# Fitting an antibody to an acidic strand surface

The site on the DUF2283 domain-containing protein from an Acidimicrobiia bacterium is built largely of strands, where carboxylates lie among nonpolar side chains. A binder has to cover the greasy patches while compensating the charged groups for the water it displaces.

Target sequence: MIFSYDYDADALYIEITDSPVARTRQFDEGTMVDLDESGEVVGIEVLRPARAWPLKVIRASYELPDGDARILDSLWAQDPPRPYPFTRPPAFVS

Starting antibody Fv: VH: EVQLVESGGGLVQPGGSLRLSCAASGFTFSSNYMVWVRQAPGKGLEWVAFINNFGGDTYYADTMKGRFTISRDNSKNTLYLQMNSLRAEDTAVYYCTRTQHYFSNFDVWGQGTLVTVSS VL: DIQMTQSPSSLSASVGDRVTITCSASSSINFLYWYQQKPGKSPKPWIYRRSNLESGVPSRFSGSGSGTDFTLTISSLQPEDFATYYCQHSGYYPLTFGQGTKVEIK

Predicted complex (target, then binder):
């Protein structure tokens, strides 16, 4: 599982597999799930990942690898979601 | 057939304004993010702006910030680019393109519309 | 900003040649995409992410690389492959393209 966070755009991608994307399913404004041809999760995109986004619904809809699911549960899958580690670092002003 | 058609290009003086439109058909417009990319004559591709599926998130290249505004009307299946304070270096073919989300490539492109900024 | 540098800027090659185009990023990136553009036409998505061919792209094309260095390879160049190829990254704002590599008939 690979996390890619663009702090200027406040956009996160959670890559689960390296498979080709066949389709994308929207879960809310700024939450998208990429699916392969067999309907398995390739990745999850989350805009503004500090907000409450529907990880719990996604977990109910799709089976993730156990190790990946455990990490995501540790980071977000509490009710309410705990603060995210993906935040803009302090500005380095010169 | 999935199609994007740009319009609104033309000749404009420096400091002027122009509004580009992009008509979308053959797909669910409100389920897709939209992008403007430009290409100056004989030059490479340059990203201009990005808008999410409902317009709540917008992103701009630094040279366009404060001058260009991306917007969309999902009821009309139309993407817009409002260009203000135009400069000679803004002369380019402007492409409307589709992406499924922020971390994706641009999978459908229009034919482009030419904007020429000169006296 | 991430600068994307393509090499070479242009090349001349014959039908049947093996062609390699490189794309180098100024910092490590996770998302790299390739586009093909023919004169007077819009770009077409060609390779997405690391090495995934878009639908309809011939198997003579391949993509590889990670970190800062990526390649597009054509194993046996065909007449329809003469075009300009662009790399593009995402994951660092602002999004940028390489300057392009023009593949010409020798």
């Amino acid at each position: 599982m690979i996390f890619s966070y663009d702090y200027d755009a406040d956009a996160l991608y959670i890559e689960i597999t390296d498979s080709p994307v066949a389709r994308t399913r929207q879960f809310d404004e700024g939450t998208m799930v990429d699916l392969d041809e067999s309907g398995e999760v390739v990745g999850i995109e989350v805009l503004r990942p500090a907000r409450a986004w529907p990880l719990k619904v996604i977990r109910a809809s799709y089976e993730l690898p156990d190790g990946d699911a455990r990490i995501l549960d540790s980071l977000w899958a509490q009710d309410p979601p705990r603060p995210y580690p993906f935040t803009r670092p302090p500005a380095f002003v010169s | 057939e999935v199609q994007l058609v740009e319009s609104g290009g033309g000749l404009v003086q420096p400091g002027g304004s122009l509004r580009l439109s992009c008509a979308a058909s053959g797909f669910t417009f409100s389920s897709n993010y939209m992008v403007w990319v430009r290409q100056a004559p004989g030059k490479g591709l340059e990203w201009v702006a990005f808008i999410n599926n409902f317009g709540g998130d917008t992103y701009y290249a630094d040279t366009m910030k404060g001058r260009f505004t991306i917007s969309r009307d999902n009821s009309k299946n139309t993407l817009y680019l409002q260009m203000n304070s135009l400069r000679a270096e803004d002369t380019a073919v402007y492409y409307c393109t589709r992406t499924q989300h922020y971390f994706s490539n641009f999978d459908v492109w229009g034919q482009g519309t030419l904007v020429t900024v000169s006296s | 900003d991430i600068q994307m540098t393509q090499s070479p800027s242009s090349l001349s090659a014959s039908v049947g040649d093996r062609v390699t185009i490189t794309c180098s990023a100024s910092s490590s990136i996770n998302f790299l995409y390739w586009y093909q553009q023919k004169p007077g036409k819009s770009p077409k998505p060609w390779i997405y992410r690391r090495s995934n061919l878009e639908s309809g792209v011939p198997s003579r094309f391949s993509g590889s690389g990670s970190g800062t260095d990526f390649t597009l390879t054509i194993s046996s160049l065909q007449p329809e492959d003469f075009a300009t190829y662009y790399c593009q990254h995402s994951g660092y704002y602002p999004l940028t393209f390489g300057q392009g590599t023009k593949v010409e008939i020798k």

The structures and binding effects described here are plausible, but all are computed and none is measured. Binder residues carry H: or L: for the heavy or light chain, and target residues have no prefix. Numbering runs sequentially along each chain. Each mutant is made from, and compared with, the current lead, which at first is the starting Fv.

## The heavy-chain aromatics

The mutant H:Y59->I ranks worse. The CDR-H2 tyrosine rests against A9 and hydrogen-bonds to its backbone. Isoleucine has neither the reach nor the hydroxyl for this, a likely explanation, although the mutant complex cannot be modelled reliably.

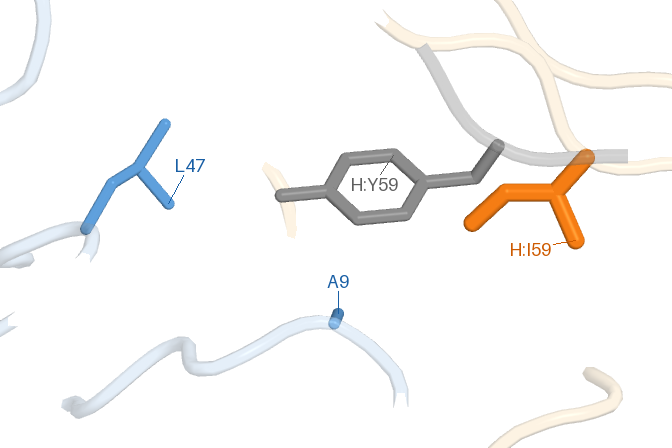
H:Y59->I beside A9 and L47, with the old side chain in gray, the new one in orange and target residues in blue. Throughout, dashed lines are the polar contacts of just the one model drawn; a bond that most other predictions lack is treated as absent in the text.

With H:Y33->I + H:F103->L, predicted affinity falls steeply. In the lead, H:Y33 covers M32 and L47, while H:F103 lies against A11, L12, Y13 and E45. Smaller aliphatic groups probably leave these surfaces poorly covered, but no trustworthy structure emerges, and this mutant cannot divide the blame.

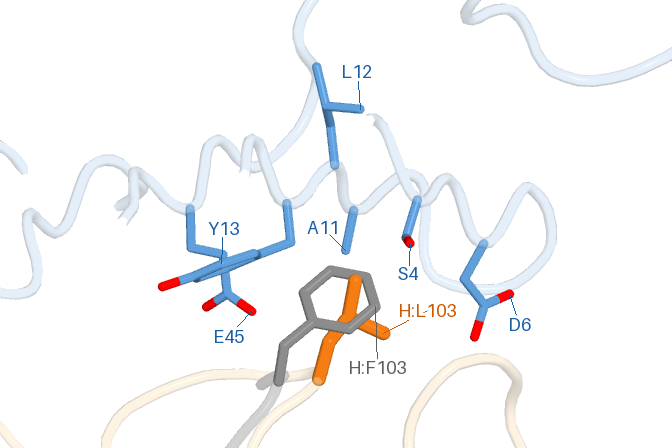
H:F103->L with S4, D6, A11, L12, Y13 and E45 of the target.

## The light-chain loops and the rim

L:N52->H is predicted to boost binding, and this mutant becomes the current lead. The CDR-L2 asparagine only grazes D18 and P20, whereas histidine hydrogen-bonds to D18 and leans on P20. Nearby, L:R49 gains a salt bridge to D18 and a hydrogen bond to the S19 backbone. A polar ring seems well suited to a target loop that presents a carboxylate near a proline.

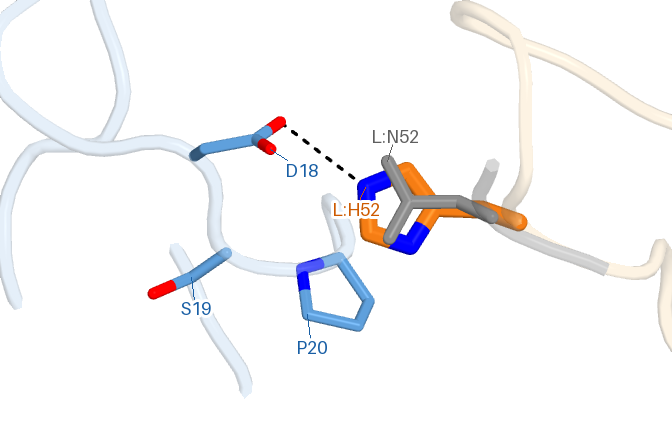
L:N52->H next to D18, S19 and P20.

H:N32->F + L:P94->S leaves the ranking about level and is not kept. Neither residue at H:32 engages the target steadily, and the serine, replacing an unengaged proline, merely brushes D6. Elsewhere L:H52 settles against D18, while H:Y33 parts from L47 and H:Q100 loses its hydrogen bond to T24.

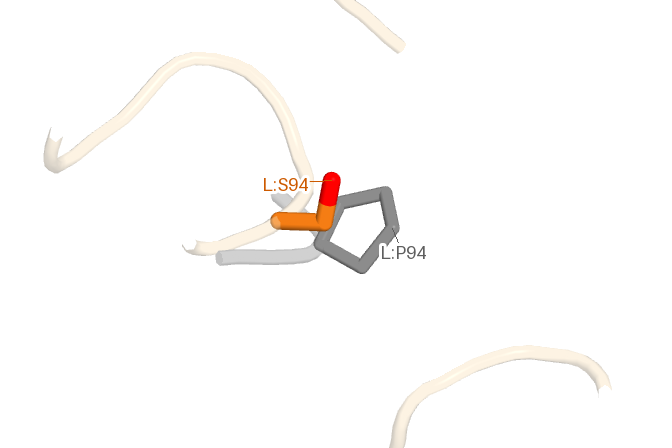
L:P94->S, with no target residue near enough to be drawn.

L:F31->L + L:Y92->Q is computed to be favorable, and both changes are carried forward. Leucine retains the phenylalanine's contact with Y13. At L:92, a backbone hydrogen bond to D6 gives way to hydrogen bonding and packing with Y7. New contacts also pair H:F103 with D6, L:N30 with I2 and L:H52 with D18, though H:Y33 leaves L47. The light chain may fit better along the target's N-terminal segment, but neither change can be credited alone.

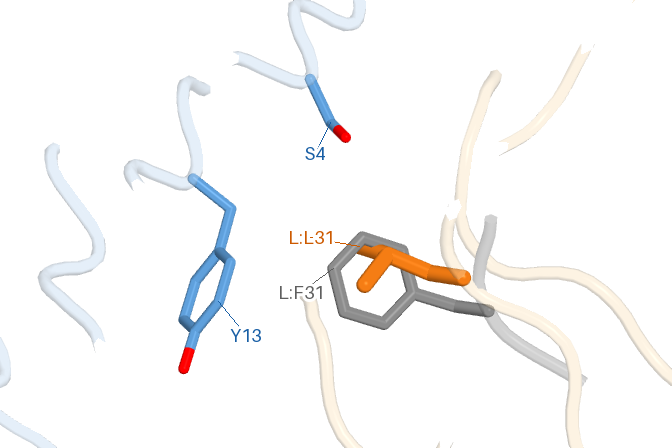
L:F31->L beside S4 and Y13.

On its own, L:P94->S is predicted to be tolerated without benefit, so the proline stays. Neither residue holds a lasting contact with the target here. L:L31 picks up S4, but H:N53 loses its hydrogen bond to Q26, H:H101 its packing with Y13 and L:Y93 its backbone bond to D6, and L:D1 nears the like-charged D8. These shifts do not readily explain the level outcome.

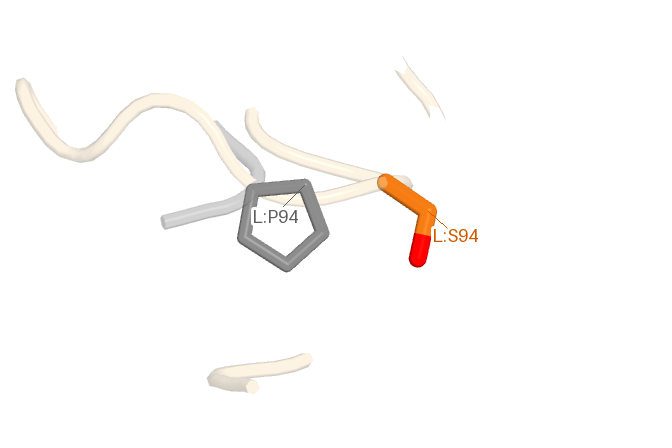
L:P94->S, with the old binder overlaid on the new pose and no target residue close enough to show.

## CDR-H3 and its flanking contacts

H:Y102->N + H:F103->M is predicted to be severely damaging. The tyrosine hydrogen-bonds to D6 and covers D6, A9 and A11; asparagine abandons these and engages only E45. Methionine spreads toward S4 and Y5 but gives up the phenylalanine's packing with L12 and E45. Salt bridges from H:D57 to R48 and from L:R50 to D18 also break. Both positions keep their backbone hydrogen bonds to E45, which suggests that the main chain cannot make up for lost side-chain fit.

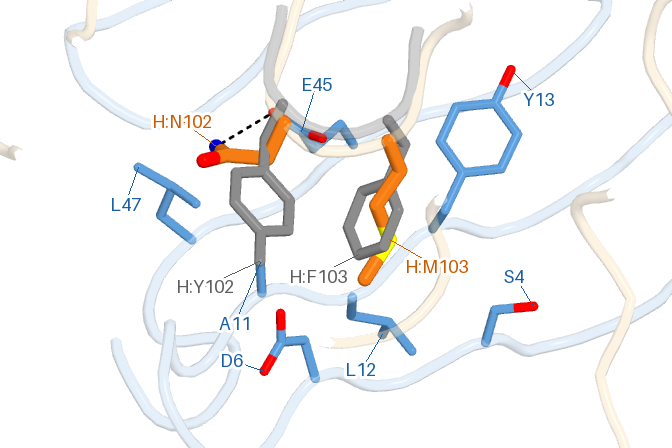
H:Y102->N + H:F103->M among S4, D6, A11, L12, Y13, E45 and L47.

Predicted affinity drops sharply with L:R49->G. The arginine forms salt bridges with E15 and D18 and hydrogen-bonds to the S19 backbone. Glycine hardly reaches D18, and H:F103 also slips off D6. The acidic patch apparently needs a long, positive side chain here, even with L:R50 next door.

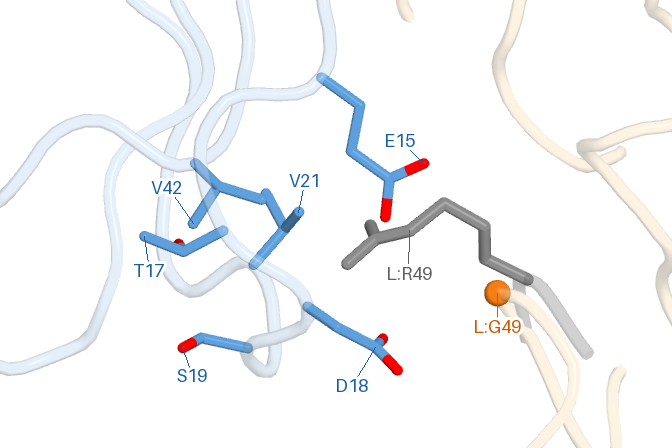
L:R49->G with E15, T17, D18, S19, V21 and V42.

H:Y102->F is predicted to diminish binding. The ring still covers D6, A9 and A11 and even adds L47, and the backbone bond to E45 survives. What goes is the hydrogen bond to D6, along with the contacts of H:F103 with D6 and L:Y93 with D8. Since only a hydroxyl is removed, its bond to the carboxylate is probably worth more than the extra nonpolar contact.

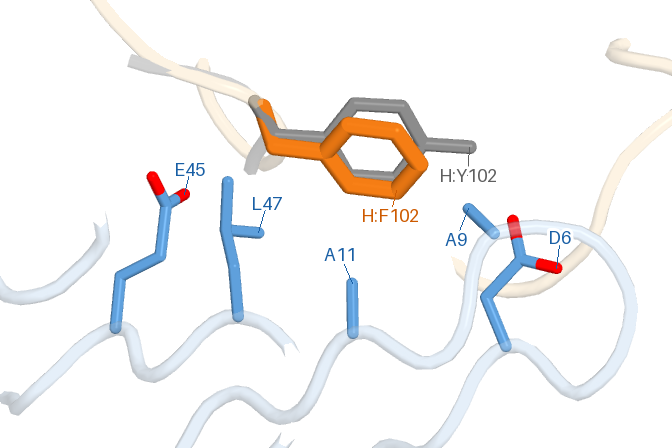
H:Y102->F surrounded by D6, A9, A11, E45 and L47.

H:D57->V + L:Y48->I ranks about the same, and the lead stands. The aspartate's salt bridge to R48 and the framework tyrosine's contact with V21 both vanish, and neither replacement finds a steady partner. A salt bridge can evidently be dispensable in these models, perhaps because water serves its charges nearly as well.

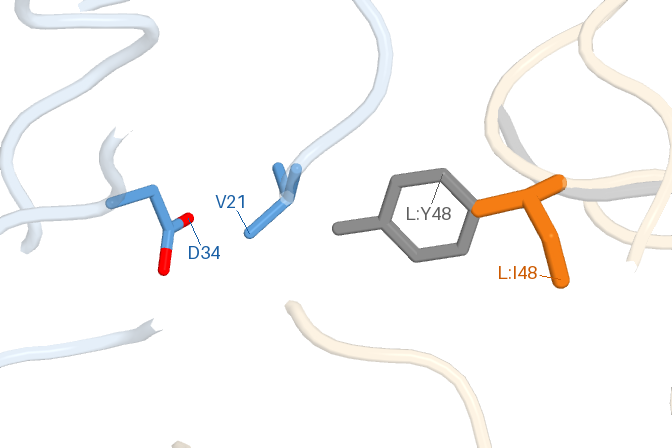
L:Y48->I near V21 and D34.

L:L31->E is computed to be strongly unfavorable. Leucine sits against Y13, while the glutamate mutant yields no dependable model of the complex. A plausible cause is that a carboxylate must shed water at a nonpolar contact, with the negative E15 close by.

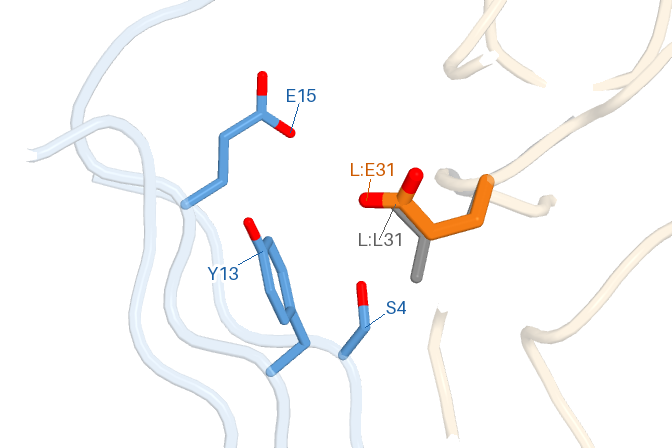
L:L31->E beside S4, Y13 and E15.

The mutant H:Y102->W + H:F103->W ranks far worse. H:W102 keeps the tyrosine's hydrogen bonds to D6 and E45, though it no longer packs against D6. H:W103 retains the phenylalanine's partners and adds S4, Y5 and a hydrogen bond to the L12 backbone. The contacts do not explain so large a loss. The indoles may strain the loop, a reminder that touching more of the target need not mean fitting it better.

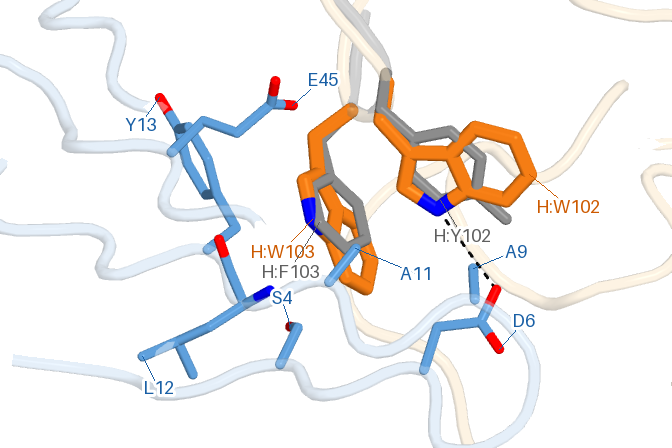
H:Y102->W + H:F103->W with S4, D6, A9, A11, L12, Y13 and E45.

Predicted affinity rises with H:Q100->V, which joins the lead. Glutamine hydrogen-bonds to T24, and valine packs against that same residue instead. Threonine offers a methyl group as well as a hydroxyl, and a compact nonpolar partner may cost less to desolvate and immobilize than a long, flexible amide.

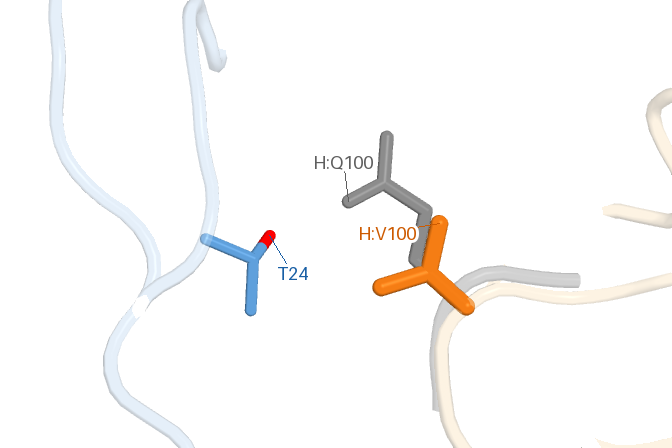
H:Q100->V next to T24.

H:F103->L alone is computed to be unfavorable. Leucine keeps A11, L12, Y13 and the backbone bond to E45, but lacks the ring's packing with D6 and E45. Its neighbor H:Y102 gains L47 while losing its hold on D6, and L:R49 releases the T17 backbone. Phenylalanine thus seems both to fill this spot and to position the tyrosine. The loss is milder than with H:Y33->I included, hinting that H:Y33 also contributes, although the leads differ.

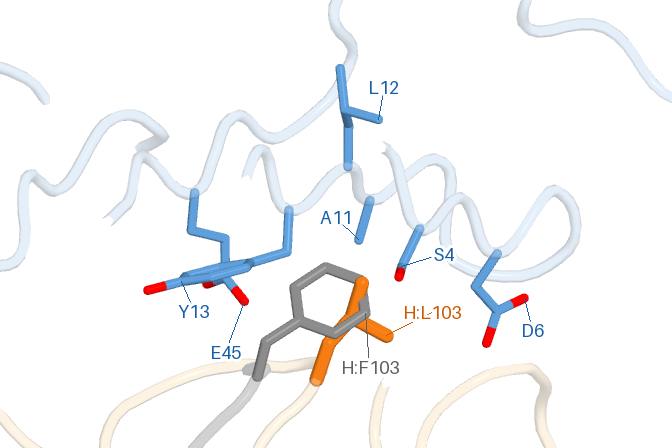
H:F103->L among S4, D6, A11, L12, Y13 and E45.

## Around the target's E29 and D8 loops

H:N52->T + L:P94->S is predicted to be advantageous and becomes the current lead. Neither old residue has a steady partner. Threonine now touches and hydrogen-bonds to E29, while the H:F54 backbone also bonds to E29 and H:Y33 to the G30 backbone. Serine engages D8 through both side chain and backbone, though L:Y93 loses its backbone bond to D6 and L:D1 approaches D8. The serine's earlier neutrality points toward threonine as the cause, but its new bonds leave room for a joint effect.

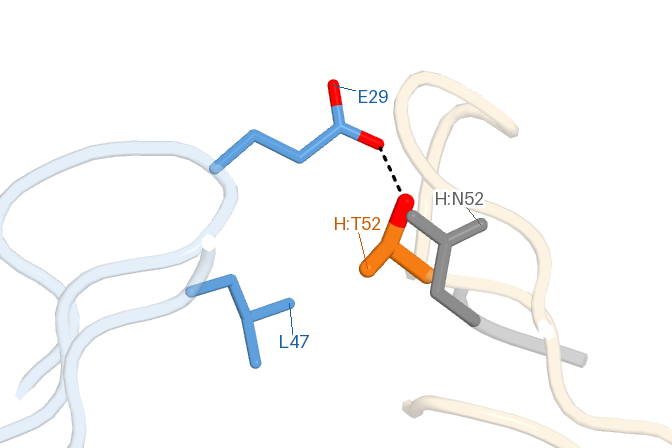
H:N52->T with E29 and L47.

H:N32->F makes no appreciable difference to predicted affinity and is dropped. Like the asparagine, the phenylalanine forms no persistent contact with the target, so its added nonpolar surface presumably goes unused.

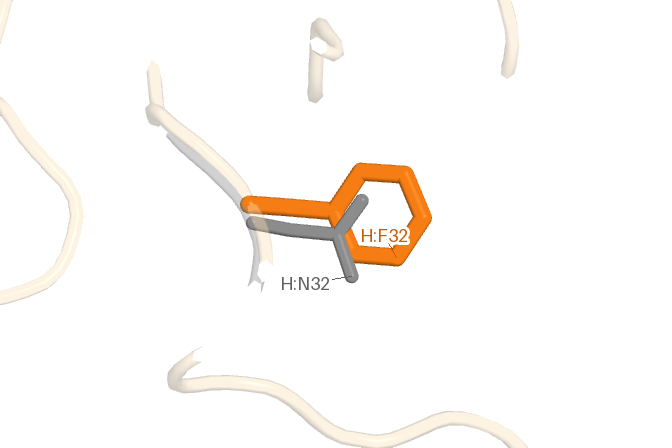
H:N32->F, with no target residue within drawing distance.

L:Y93->R is computed to be neutral, and the tyrosine remains. Arginine exchanges the ring's packing against D8 for a salt bridge to it, and also lies along Y7. The charge attraction may only just repay the cost of desolvation and the lost ring contact.

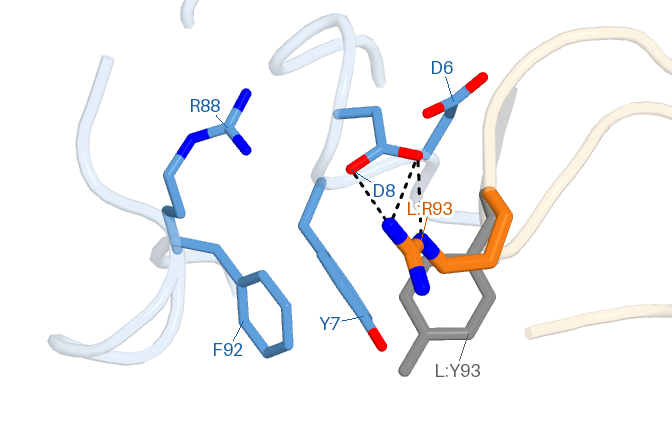
L:Y93->R near D6, Y7, D8, R88 and F92.

L:Y93->K + L:S94->P ranks level with the current lead and is not adopted. Lysine touches D8, as tyrosine does, and adds A9 and a backbone bond to D6, while proline forfeits the serine's bonds to D8. L:Q92 trades its main-chain bond with Y7 for packing against D6 and Y7, and L:D1 moves away from D8. Gains and losses may cancel, suggesting that CDR-L3 has several comparable ways to meet this loop.

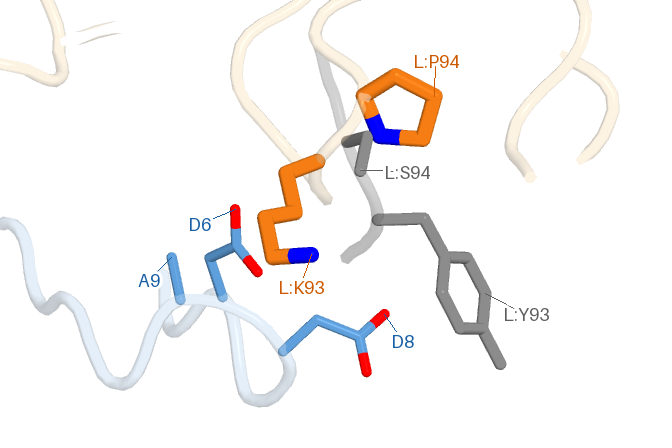
L:Y93->K + L:S94->P beside D6, D8 and A9, with the old binder overlaid on the new pose.

## The whole interface

The best design overall carries H:N52->T + H:Q100->V + L:F31->L + L:N52->H + L:Y92->Q + L:P94->S. It ranks far better than the starting Fv, and its interface is modelled with confidence.

Its sequence: VH: EVQLVESGGGLVQPGGSLRLSCAASGFTFSSNYMVWVRQAPGKGLEWVAFITNFGGDTYYADTMKGRFTISRDNSKNTLYLQMNSLRAEDTAVYYCTRTVHYFSNFDVWGQGTLVTVSS VL: DIQMTQSPSSLSASVGDRVTITCSASSSINLLYWYQQKPGKSPKPWIYRRSHLESGVPSRFSGSGSGTDFTLTISSLQPEDFATYYCQHSGQYSLTFGQGTKVEIK

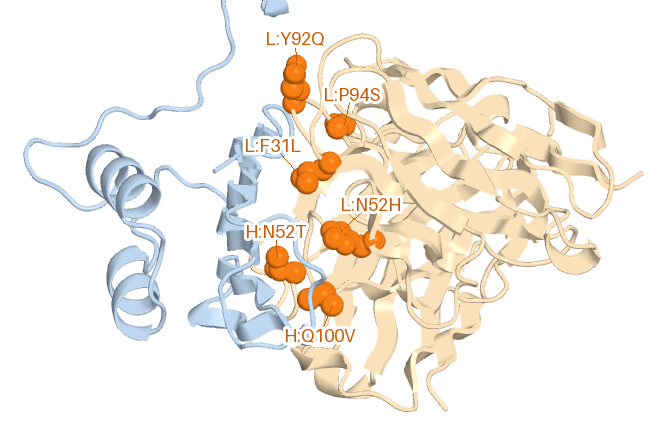
The whole final complex, with the target in pale blue, the binder in pale orange and side chains that differ from the start as orange spheres.

At the center, the predictions favor a closely fitted CDR-H3: tyrosine at H:102 to hydrogen-bond with D6, phenylalanine at H:103 over A11, L12 and Y13, and a compact valine at H:100 against T24. H:H101 bonds to D34 and E45 in the model but is untested. Around this core, they favor arginine at L:49 and histidine at L:52 for the acidic patch of E15 and D18, tyrosine at H:59 for A9, a nonpolar residue at L:31 for Y13, and probably tyrosine at H:33.

At the edges, the preferred design uses neutral hydrogen-bonding residues: H:T52 at E29, L:Q92 along the backbone of Y5 and Y7, and L:S94 at D8. Each is favored only as part of a paired change. H:32, H:57, L:48, L:93 and L:94 appear permissive for the residues tried.

The predictions argue against shrinking or enlarging the CDR-H3 aromatic pair, removing the H:Y102 hydroxyl, replacing H:Y59 with a short aliphatic group, stripping the side chain from L:R49, or putting a negative charge at L:31.